The target is the sulfurtransferase TusA from Alphaproteobacteria.

Target sequence: MKADLEIDAIGLLCPLPVLRLRKRIQALEPGQVACLRADDPAAVVDVPHYCNESGNGFIEMQEADGHMAFYVRKA

Starting nanobody, numbered sequentially along the chain: EVQLVESGGGLVQPGGSLRLSCTASGMISNIFAMGWYRQAPGNQRELAATIISSGGTIYADSVKGRFTISRDKNTVYLQMNSLKPEDTAVYYCHLILRPGEYKVNIYWGQGTQVTVSS

A model of the two together, with the target as the first chain:
């Protein structure tokens, strides 16, 4: 999956990964894609929840070595 | 309407075991994740374990090696071994569906009490 913005949140705990995503995704134009990389297990629910609350699109989660990569489309 | 029914909680002594189950009913398609959050008195909810559609599993560090999550269709199970007093919490089943390309729906169960006490 290709992303227009890479966001490193590895080592951060709830709520910090989603807060970083929320701040950084504001720089994107509608339709562009952010990749949030996180290893906090809570992100599995927190990122989809953020997408619902913000209106941004949940594309997918990819399992990576030692973390998760969440792909989110800017609305 | 999607509903989640949890069972399997109870009171056990330290070192004991419990098996939680949660069954999703209603219009269930495109499951992204099923799993368990827990909330101890005075604390925020925290993820205990989740299983994703690929079959991959994700555990909180505090339960790794003691808890095992598994899924059979619309039912998720949590085998909890070597239970400790700090595992005492209400355990909430969660379900995340992908009804569309960019959409997710999140559902929660009513919770089941797990108490680990001598």
């Amino acid at each position: 999956m290709k992303a227009d913005l890479e966001i490193d949140a590895i080592g951060l705990l709830c709520p910090l990964p989603v807060l970083r995503l929320r701040k950084r995704i504001q720089a994107l134009e509608p339709g562009q894609v952010a990749c949030l990389r996180a290893d906090d297990p809570a992100a599995v629910v927190d990122v989809p929840h953020y997408c619902n609350e913000s209106g941004n699109g949940f594309i997918e989660m990819q399992e990576a070595d030692g973390h998760m990569a969440f792909y989110v489309r800017k609305a | 309407e999607v509903q989640l029914v949890e069972s399997g909680g109870g009171l056990v002594q330290p070192g004991g075991s419990l098996r939680l189950s949660c069954t999703a009913s209603g219009m269930i398609s495109n499951i992204f994740a099923m799993g368990w959050y827990r909330q101890a008195p005075g604390n925020q909810r925290e993820l205990a374990a989740t299983i994703i559609s690929s079959g991959g599993t994700i555990y909180a560090d505090s339960v790794k090696g003691r808890f095992t999550i598994s899924r059979d269709k619309n039912t998720v199970y949590l085998q909890m071994n070597s239970l400790k007093p700090e595992d005492t919490a209400v355990y909430y089943c969660h379900l995340i569906l992908r009804p569309g390309e960019y959409k997710v729906n999140i559902y929660w169960g009513q919770g089941t009490q797990v108490t680990v006490s001598s």

All structures and binding effects here were predicted by computation, and none was measured.

## Variant 1: position 52

Ile52 in the nanobody's CDR2, which lay against the target's Met61 and Glu63, was changed to Leu. The variant ranked about level with the starting design, which remained the current lead. Leucine touched the same two residues, so the site seemed indifferent to how this aliphatic side chain branched.

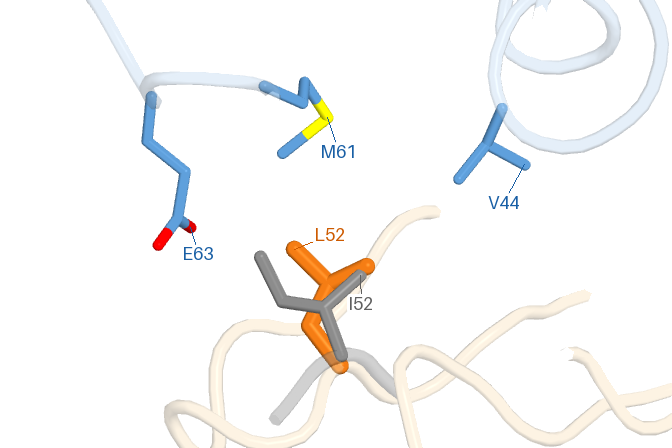
Ile52 to Leu near Val44, Met61 and Glu63, with the old side chain gray, the new one orange and target residues blue. Here and below, any dashes link polar atoms that lie close in one sampled model; the discussion ignores those that don't recur across predictions.

## Variant 2: position 106

Ile106 to Asn replaced a CDR3 residue resting on Pro48 and His49 of the target's helix. By the model, binding became far less likely. No reliable pose emerged, though a polar amide would plausibly be a poor cover for these two rings.

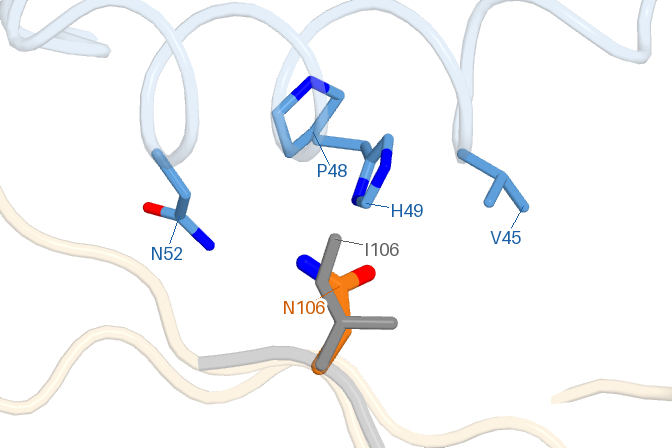
Ile106 to Asn beside target Pro48 and His49.

## Variant 3: positions 98 and 102

Arg98 to Thr was combined with Tyr102 to Arg in CDR3. Arg98 had touched the target's Phe58 and hydrogen-bonded to its Ile59 backbone, while Tyr102 had covered target Gly57, Ile59 and Arg73 and made a main-chain hydrogen bond with Phe58. The pair ranked far worse.

Thr98 kept only the Phe58 contact, and Arg102 brought a positive charge near the target's Arg73. Repulsion and lost hydrogen bonds may both have mattered, but neither substitution was tested alone.

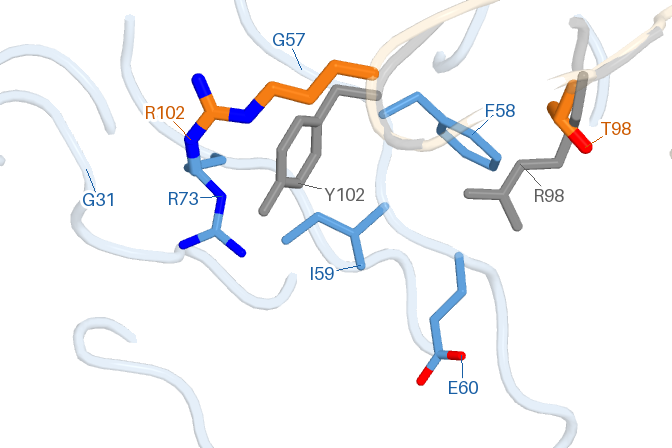
Arg98 to Thr and Tyr102 to Arg near target Phe58, Ile59 and Arg73.

## Variant 4: position 94

His94, at the base of CDR3 against the target's Val45, became Ile. Predicted affinity was essentially unchanged. Isoleucine still met Val45, but the nanobody's Trp108 no longer did, and its Tyr37 lost a hydrogen bond to the target's Ala42 backbone. Any benefit from a more hydrophobic residue may have been offset.

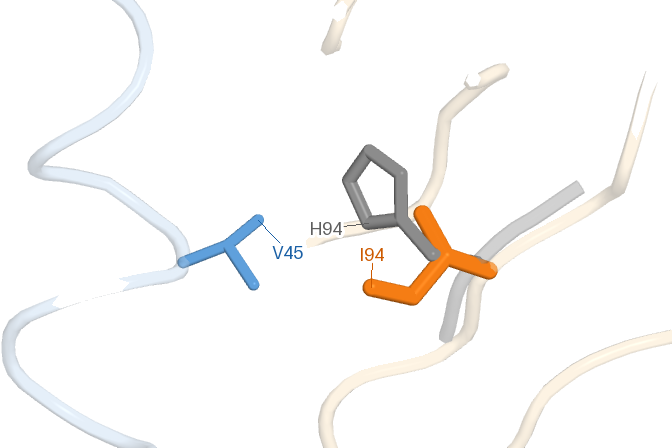
His94 to Ile beside target Val45.

## Variant 5: position 58

Ile58 to Val shortened a CDR2 side chain that sat on the target's Pro41. This was expected to reduce affinity. Valine still reached Pro41, perhaps covering it less fully. Elsewhere the nanobody lost the Tyr37 hydrogen bond and gained one from Tyr102 to target Arg73.

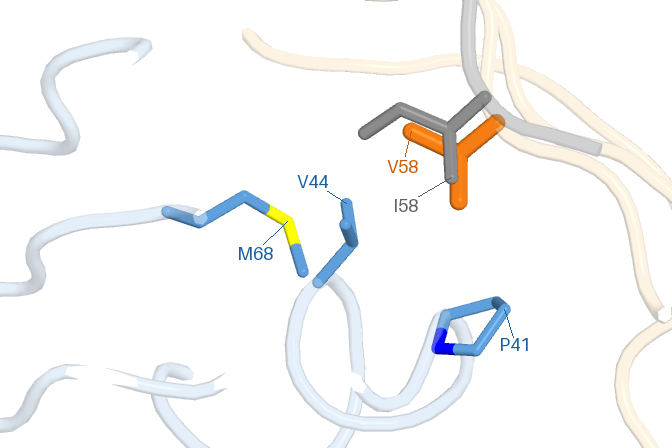
Ile58 to Val near target Pro41, Val44 and Met68.

## Variant 6: position 98

Arg98 to Ile altered the CDR3 residue that touched target Phe58 and bonded to the Ile59 backbone. The variant ranked better and became the current lead.

Ile98 contacted both Pro48 and Phe58 of the target, a nonpolar patch that probably suited it better than a long, charged arginine. The nanobody's Phe32 also reached Pro48, and its Glu101 took over from Tyr102 the main-chain hydrogen bond with Phe58. The Tyr37 hydrogen bond disappeared here too, so it was evidently dispensable.

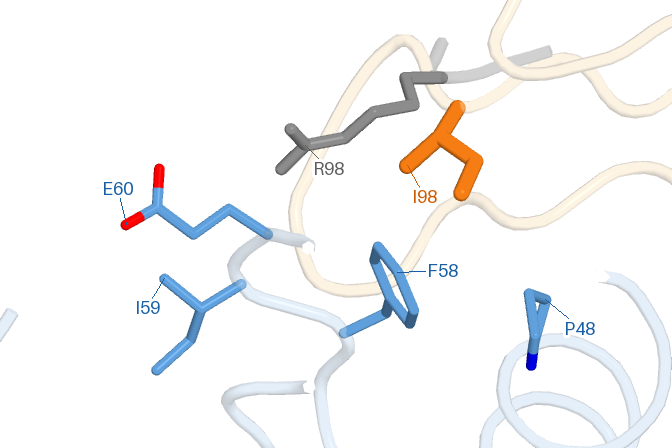
Arg98 to Ile near target Pro48, Phe58 and Ile59.

## Variant 7: positions 102 and 104

Tyr102 to Ala and Val104 to Tyr were made together in CDR3. In the current lead, Tyr102 lay on the target's Asn56 and Gly57, and Val104 on its Pro48 and Asn52. The model judged this variant much less likely to bind and could not place it confidently. Removing one ring may have cost packing, or adding the other may have crowded the helix.

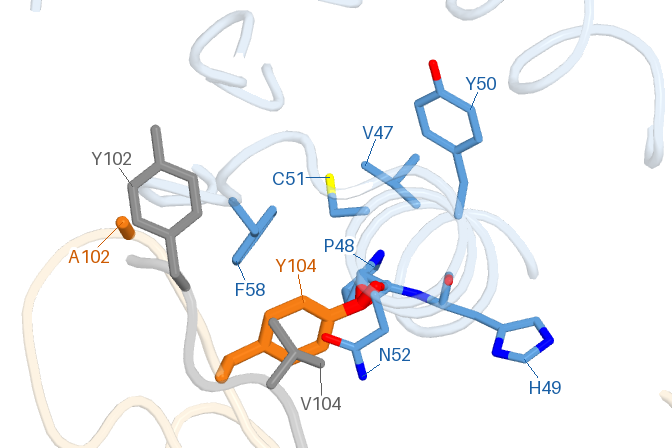
Tyr102 to Ala and Val104 to Tyr, with target Pro48, Asn52 and Phe58.

## Variant 8: positions 94 and 106

His94 to Tyr was paired with Ile106 to Leu, at nanobody positions touching the target's Val45 and His49, respectively. The ranking hardly moved, and the current lead stayed. Both replacements kept those contacts, suggesting room for a larger ring at 94 and another aliphatic shape at 106.

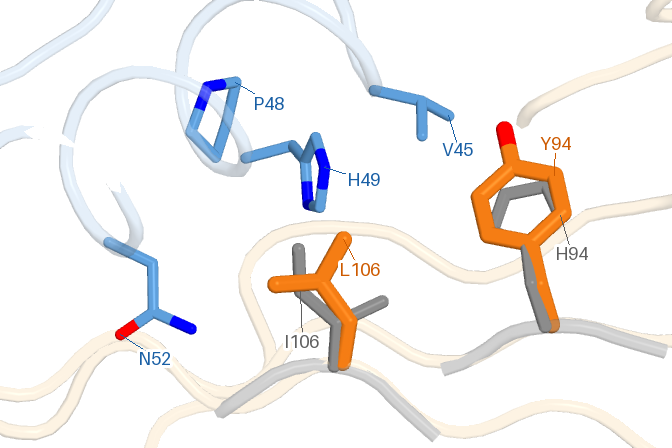
His94 to Tyr and Ile106 to Leu near target Val45 and His49.

## Variant 9: positions 101 and 102

Glu101 to Asp came with Tyr102 to Phe. Besides its backbone bond to target Phe58, Glu101 had touched Gly57 and Ile59 and formed a salt bridge with Arg73. Tyr102 had rested on target Asn56 and Gly57. A reduction in affinity was predicted.

Asp101 made no stable contact, while Phe102 took over the backbone bond and much of the packing. The shorter acid may have been unable to reach Arg73, and phenylalanine could not replace a salt bridge.

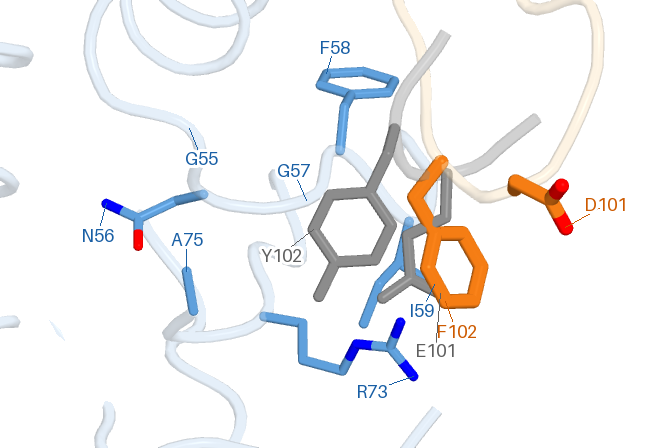
Glu101 to Asp and Tyr102 to Phe near target Gly57, Phe58, Ile59 and Arg73.

## Variant 10: position 56

Gly56 in CDR2, which only grazed the target's Glu63, was changed to Leu. By the model, binding was about as likely as before. Leucine leaned on Glu63, but the nanobody's Ser54 lost its hydrogen bond to that residue and Ile52 traded it for target Val44. The added bulk apparently just exchanged contacts.

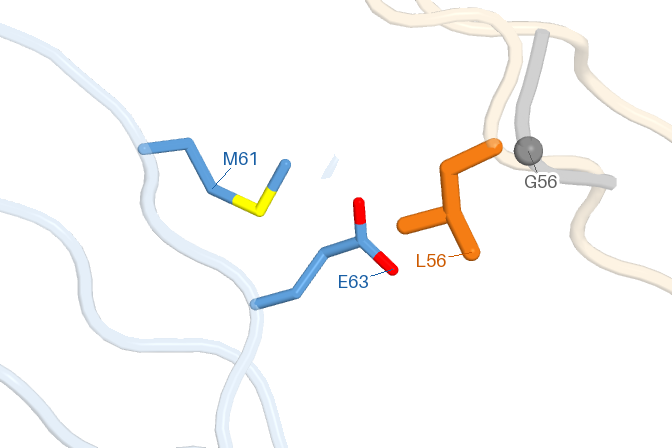
Gly56 to Leu near target Met61 and Glu63.

## Variant 11: position 102

Tyr102 to His changed the CDR3 ring lying over the target's Asn56 and Gly57. It ranked far below the current lead. Histidine hydrogen-bonded to the target's Gly55 backbone but gave up the packing. Glycine leaves a flat stretch of backbone exposed, which a larger, less polar ring probably covered better.

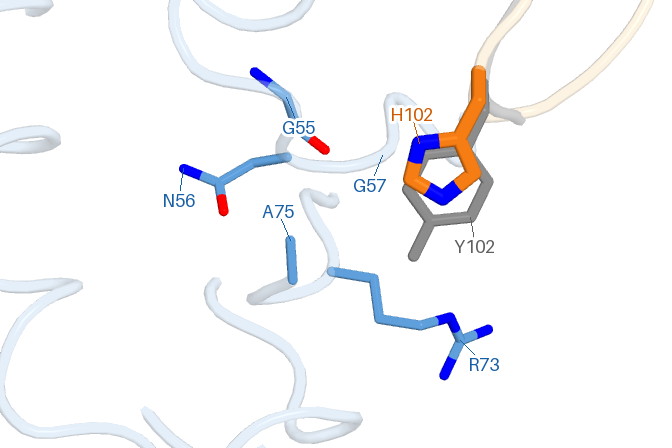
Tyr102 to His near target Gly55, Asn56 and Gly57.

## Variant 12: positions 59 and 102

Tyr59 to Gly, at a CDR2 position just brushing target Pro41, accompanied Tyr102 to Phe, over target Asn56 and Gly57. No appreciable change in affinity was expected, and the current lead was kept.

Gly59 remained marginal and Phe102 preserved the packing, suggesting that the ring at 102 mattered more than its hydroxyl. This also made Asp101 the likelier cause of the decline in variant 9.

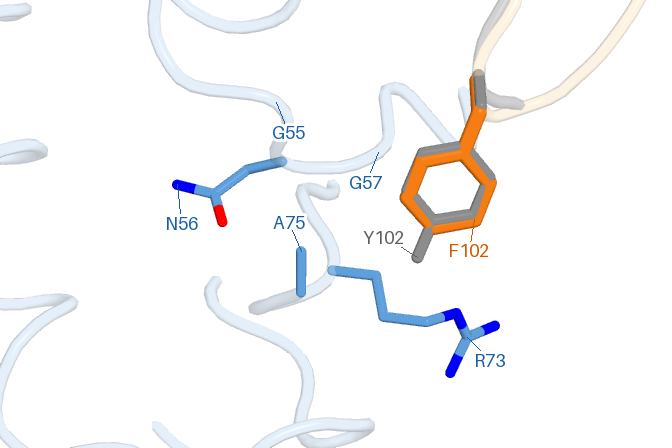
Tyr102 to Phe near target Asn56 and Gly57.

## Variant 13: position 29

Ser29 in CDR1, which had no lasting contact with the target, became Leu. Binding was far less likely, by the model. Leucine made no stable contact either, so the interface offered no explanation, although an effect on the loop's shape was possible.

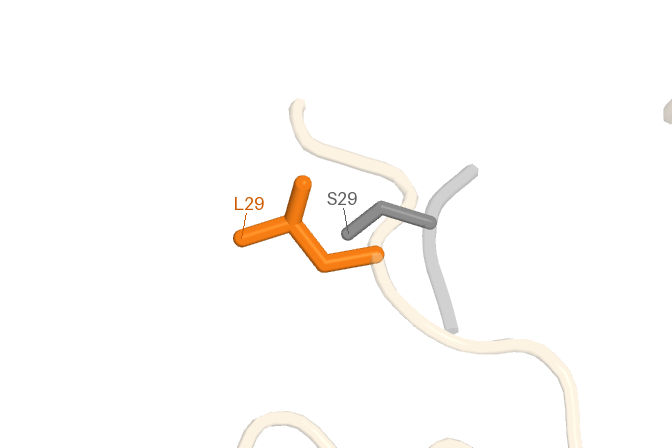
Ser29 to Leu, with no target residue close enough to draw.

## Variant 14: position 52

Ile52 to Glu put an acid at the CDR2 position touching target Met61 and Glu63. The substitution was expected to reduce affinity sharply. Glu52 sat close to Glu63, and the like charges probably repelled. The nanobody also lost Ser54's hydrogen bond to Glu63 and, farther away, Glu101's backbone bond to target Phe58.

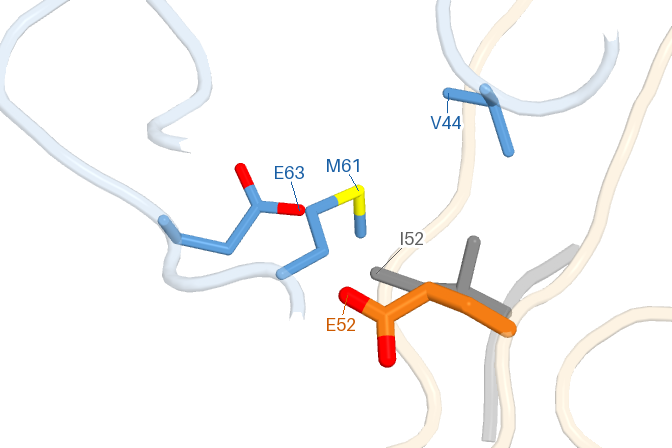
Ile52 to Glu near target Val44, Met61 and Glu63.

## Variant 15: position 94

His94 to Phe changed the nanobody ring facing the target's Val45. This variant was more likely to bind, by the model, and became the current lead, retaining Ile98.

Phe94 stayed on Val45, while framework Leu47 gained contacts with target Ala42 and Val45, and the nanobody's Ile58 reached target Met68. A wholly nonpolar ring may have seated the helix better. Isoleucine and tyrosine had brought no gain in other backgrounds, so neither hydrophobicity nor aromaticity alone seemed sufficient.

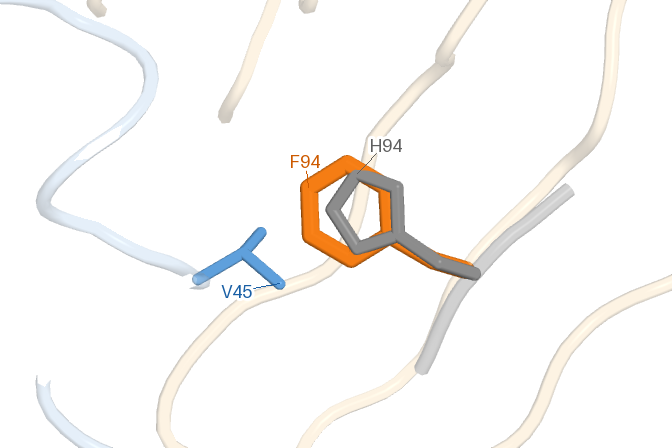
His94 to Phe beside target Val45.

## Variant 16: positions 57 and 58

Thr57 to Lys and Ile58 to Lys were introduced together in CDR2. Thr57 had no persistent contact, whereas Ile58 touched the target's Pro41 and Met68. The pair was expected to enhance affinity, and both lysines were carried into the current lead.

Lys58 kept those contacts and added a salt bridge to target Glu63. Unlike the shorter valine, it could plausibly supply ample hydrocarbon packing and a complementary charge at once. The nanobody's Phe32 and Ile52 also gained contact with target Val44. Lys57 did not engage the target, but its contribution was not separated from that of Lys58.

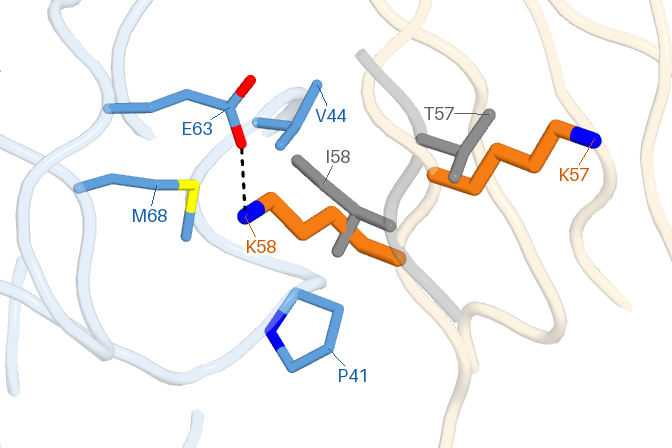
Thr57 to Lys and Ile58 to Lys near target Pro41, Glu63 and Met68.

## Variant 17: positions 52 and 98

Ile52 to Thr was combined with Ile98 to His. Ile52 had touched the target's Val44, Met61 and Glu63, and Ile98 its Pro48 and Phe58. The variant ranked about the same and was not carried forward.

Thr52 kept Val44 and Met61. His98 left Pro48 but lay against target Phe58 and Ile59 and hydrogen-bonded to the Phe58 backbone, which may have compensated for the lost packing.

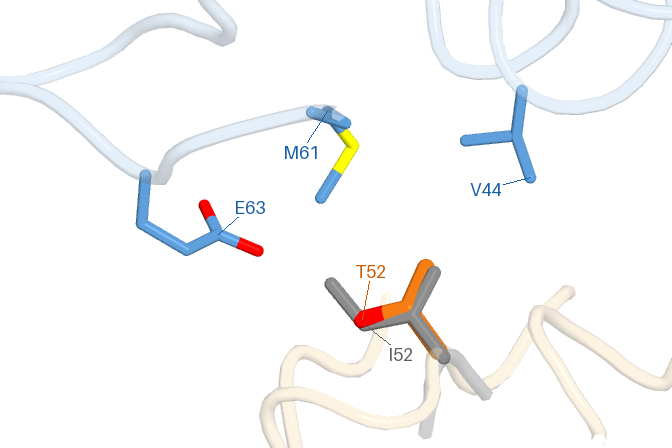
Ile52 to Thr near target Val44, Met61 and Glu63.

## The best design and what TusA favors

Variant 16 was the best overall, carrying Thr57 to Lys, Ile58 to Lys, His94 to Phe and Arg98 to Ile. It ranked far better than the starting nanobody and had a confidently predicted interface.

Final sequence: EVQLVESGGGLVQPGGSLRLSCTASGMISNIFAMGWYRQAPGNQRELAATIISSGGKKYADSVKGRFTISRDKNTVYLQMNSLKPEDTAVYYCFLILIPGEYKVNIYWGQGTQVTVSS

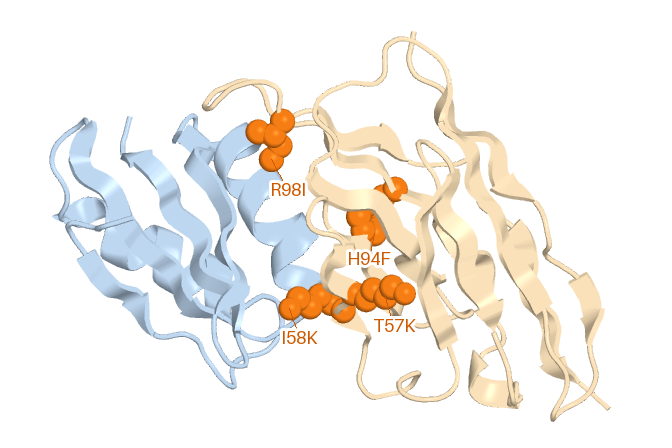
The final complex, with the target pale blue, the nanobody pale orange and the substituted side chains as orange spheres.

The predictions favored a largely nonpolar surface over the target's Pro41, Val44, Val45, Pro48, Phe58 and Met61. On the nanobody, that meant Phe at 94, Ile rather than Arg at 98, and aliphatic residues at 52 and 106, supported by Phe32, Ile96, Val104 and the framework's Tyr37, Leu47 and Trp108. Position 102 did best with Tyr or Phe over target Asn56 and Gly57.

Around that core, the model favored long side chains with complementary charges: Glu101 toward the target's Arg73, and Lys58, introduced with Lys57, toward its Glu63. It disfavored an acid at 52, Asn at 106, His at 102, Val at 58 and, for unclear reasons, Leu at 29. Paired substitutions also argued, less directly, against Asp at 101, Arg at 102 and Tyr at 104.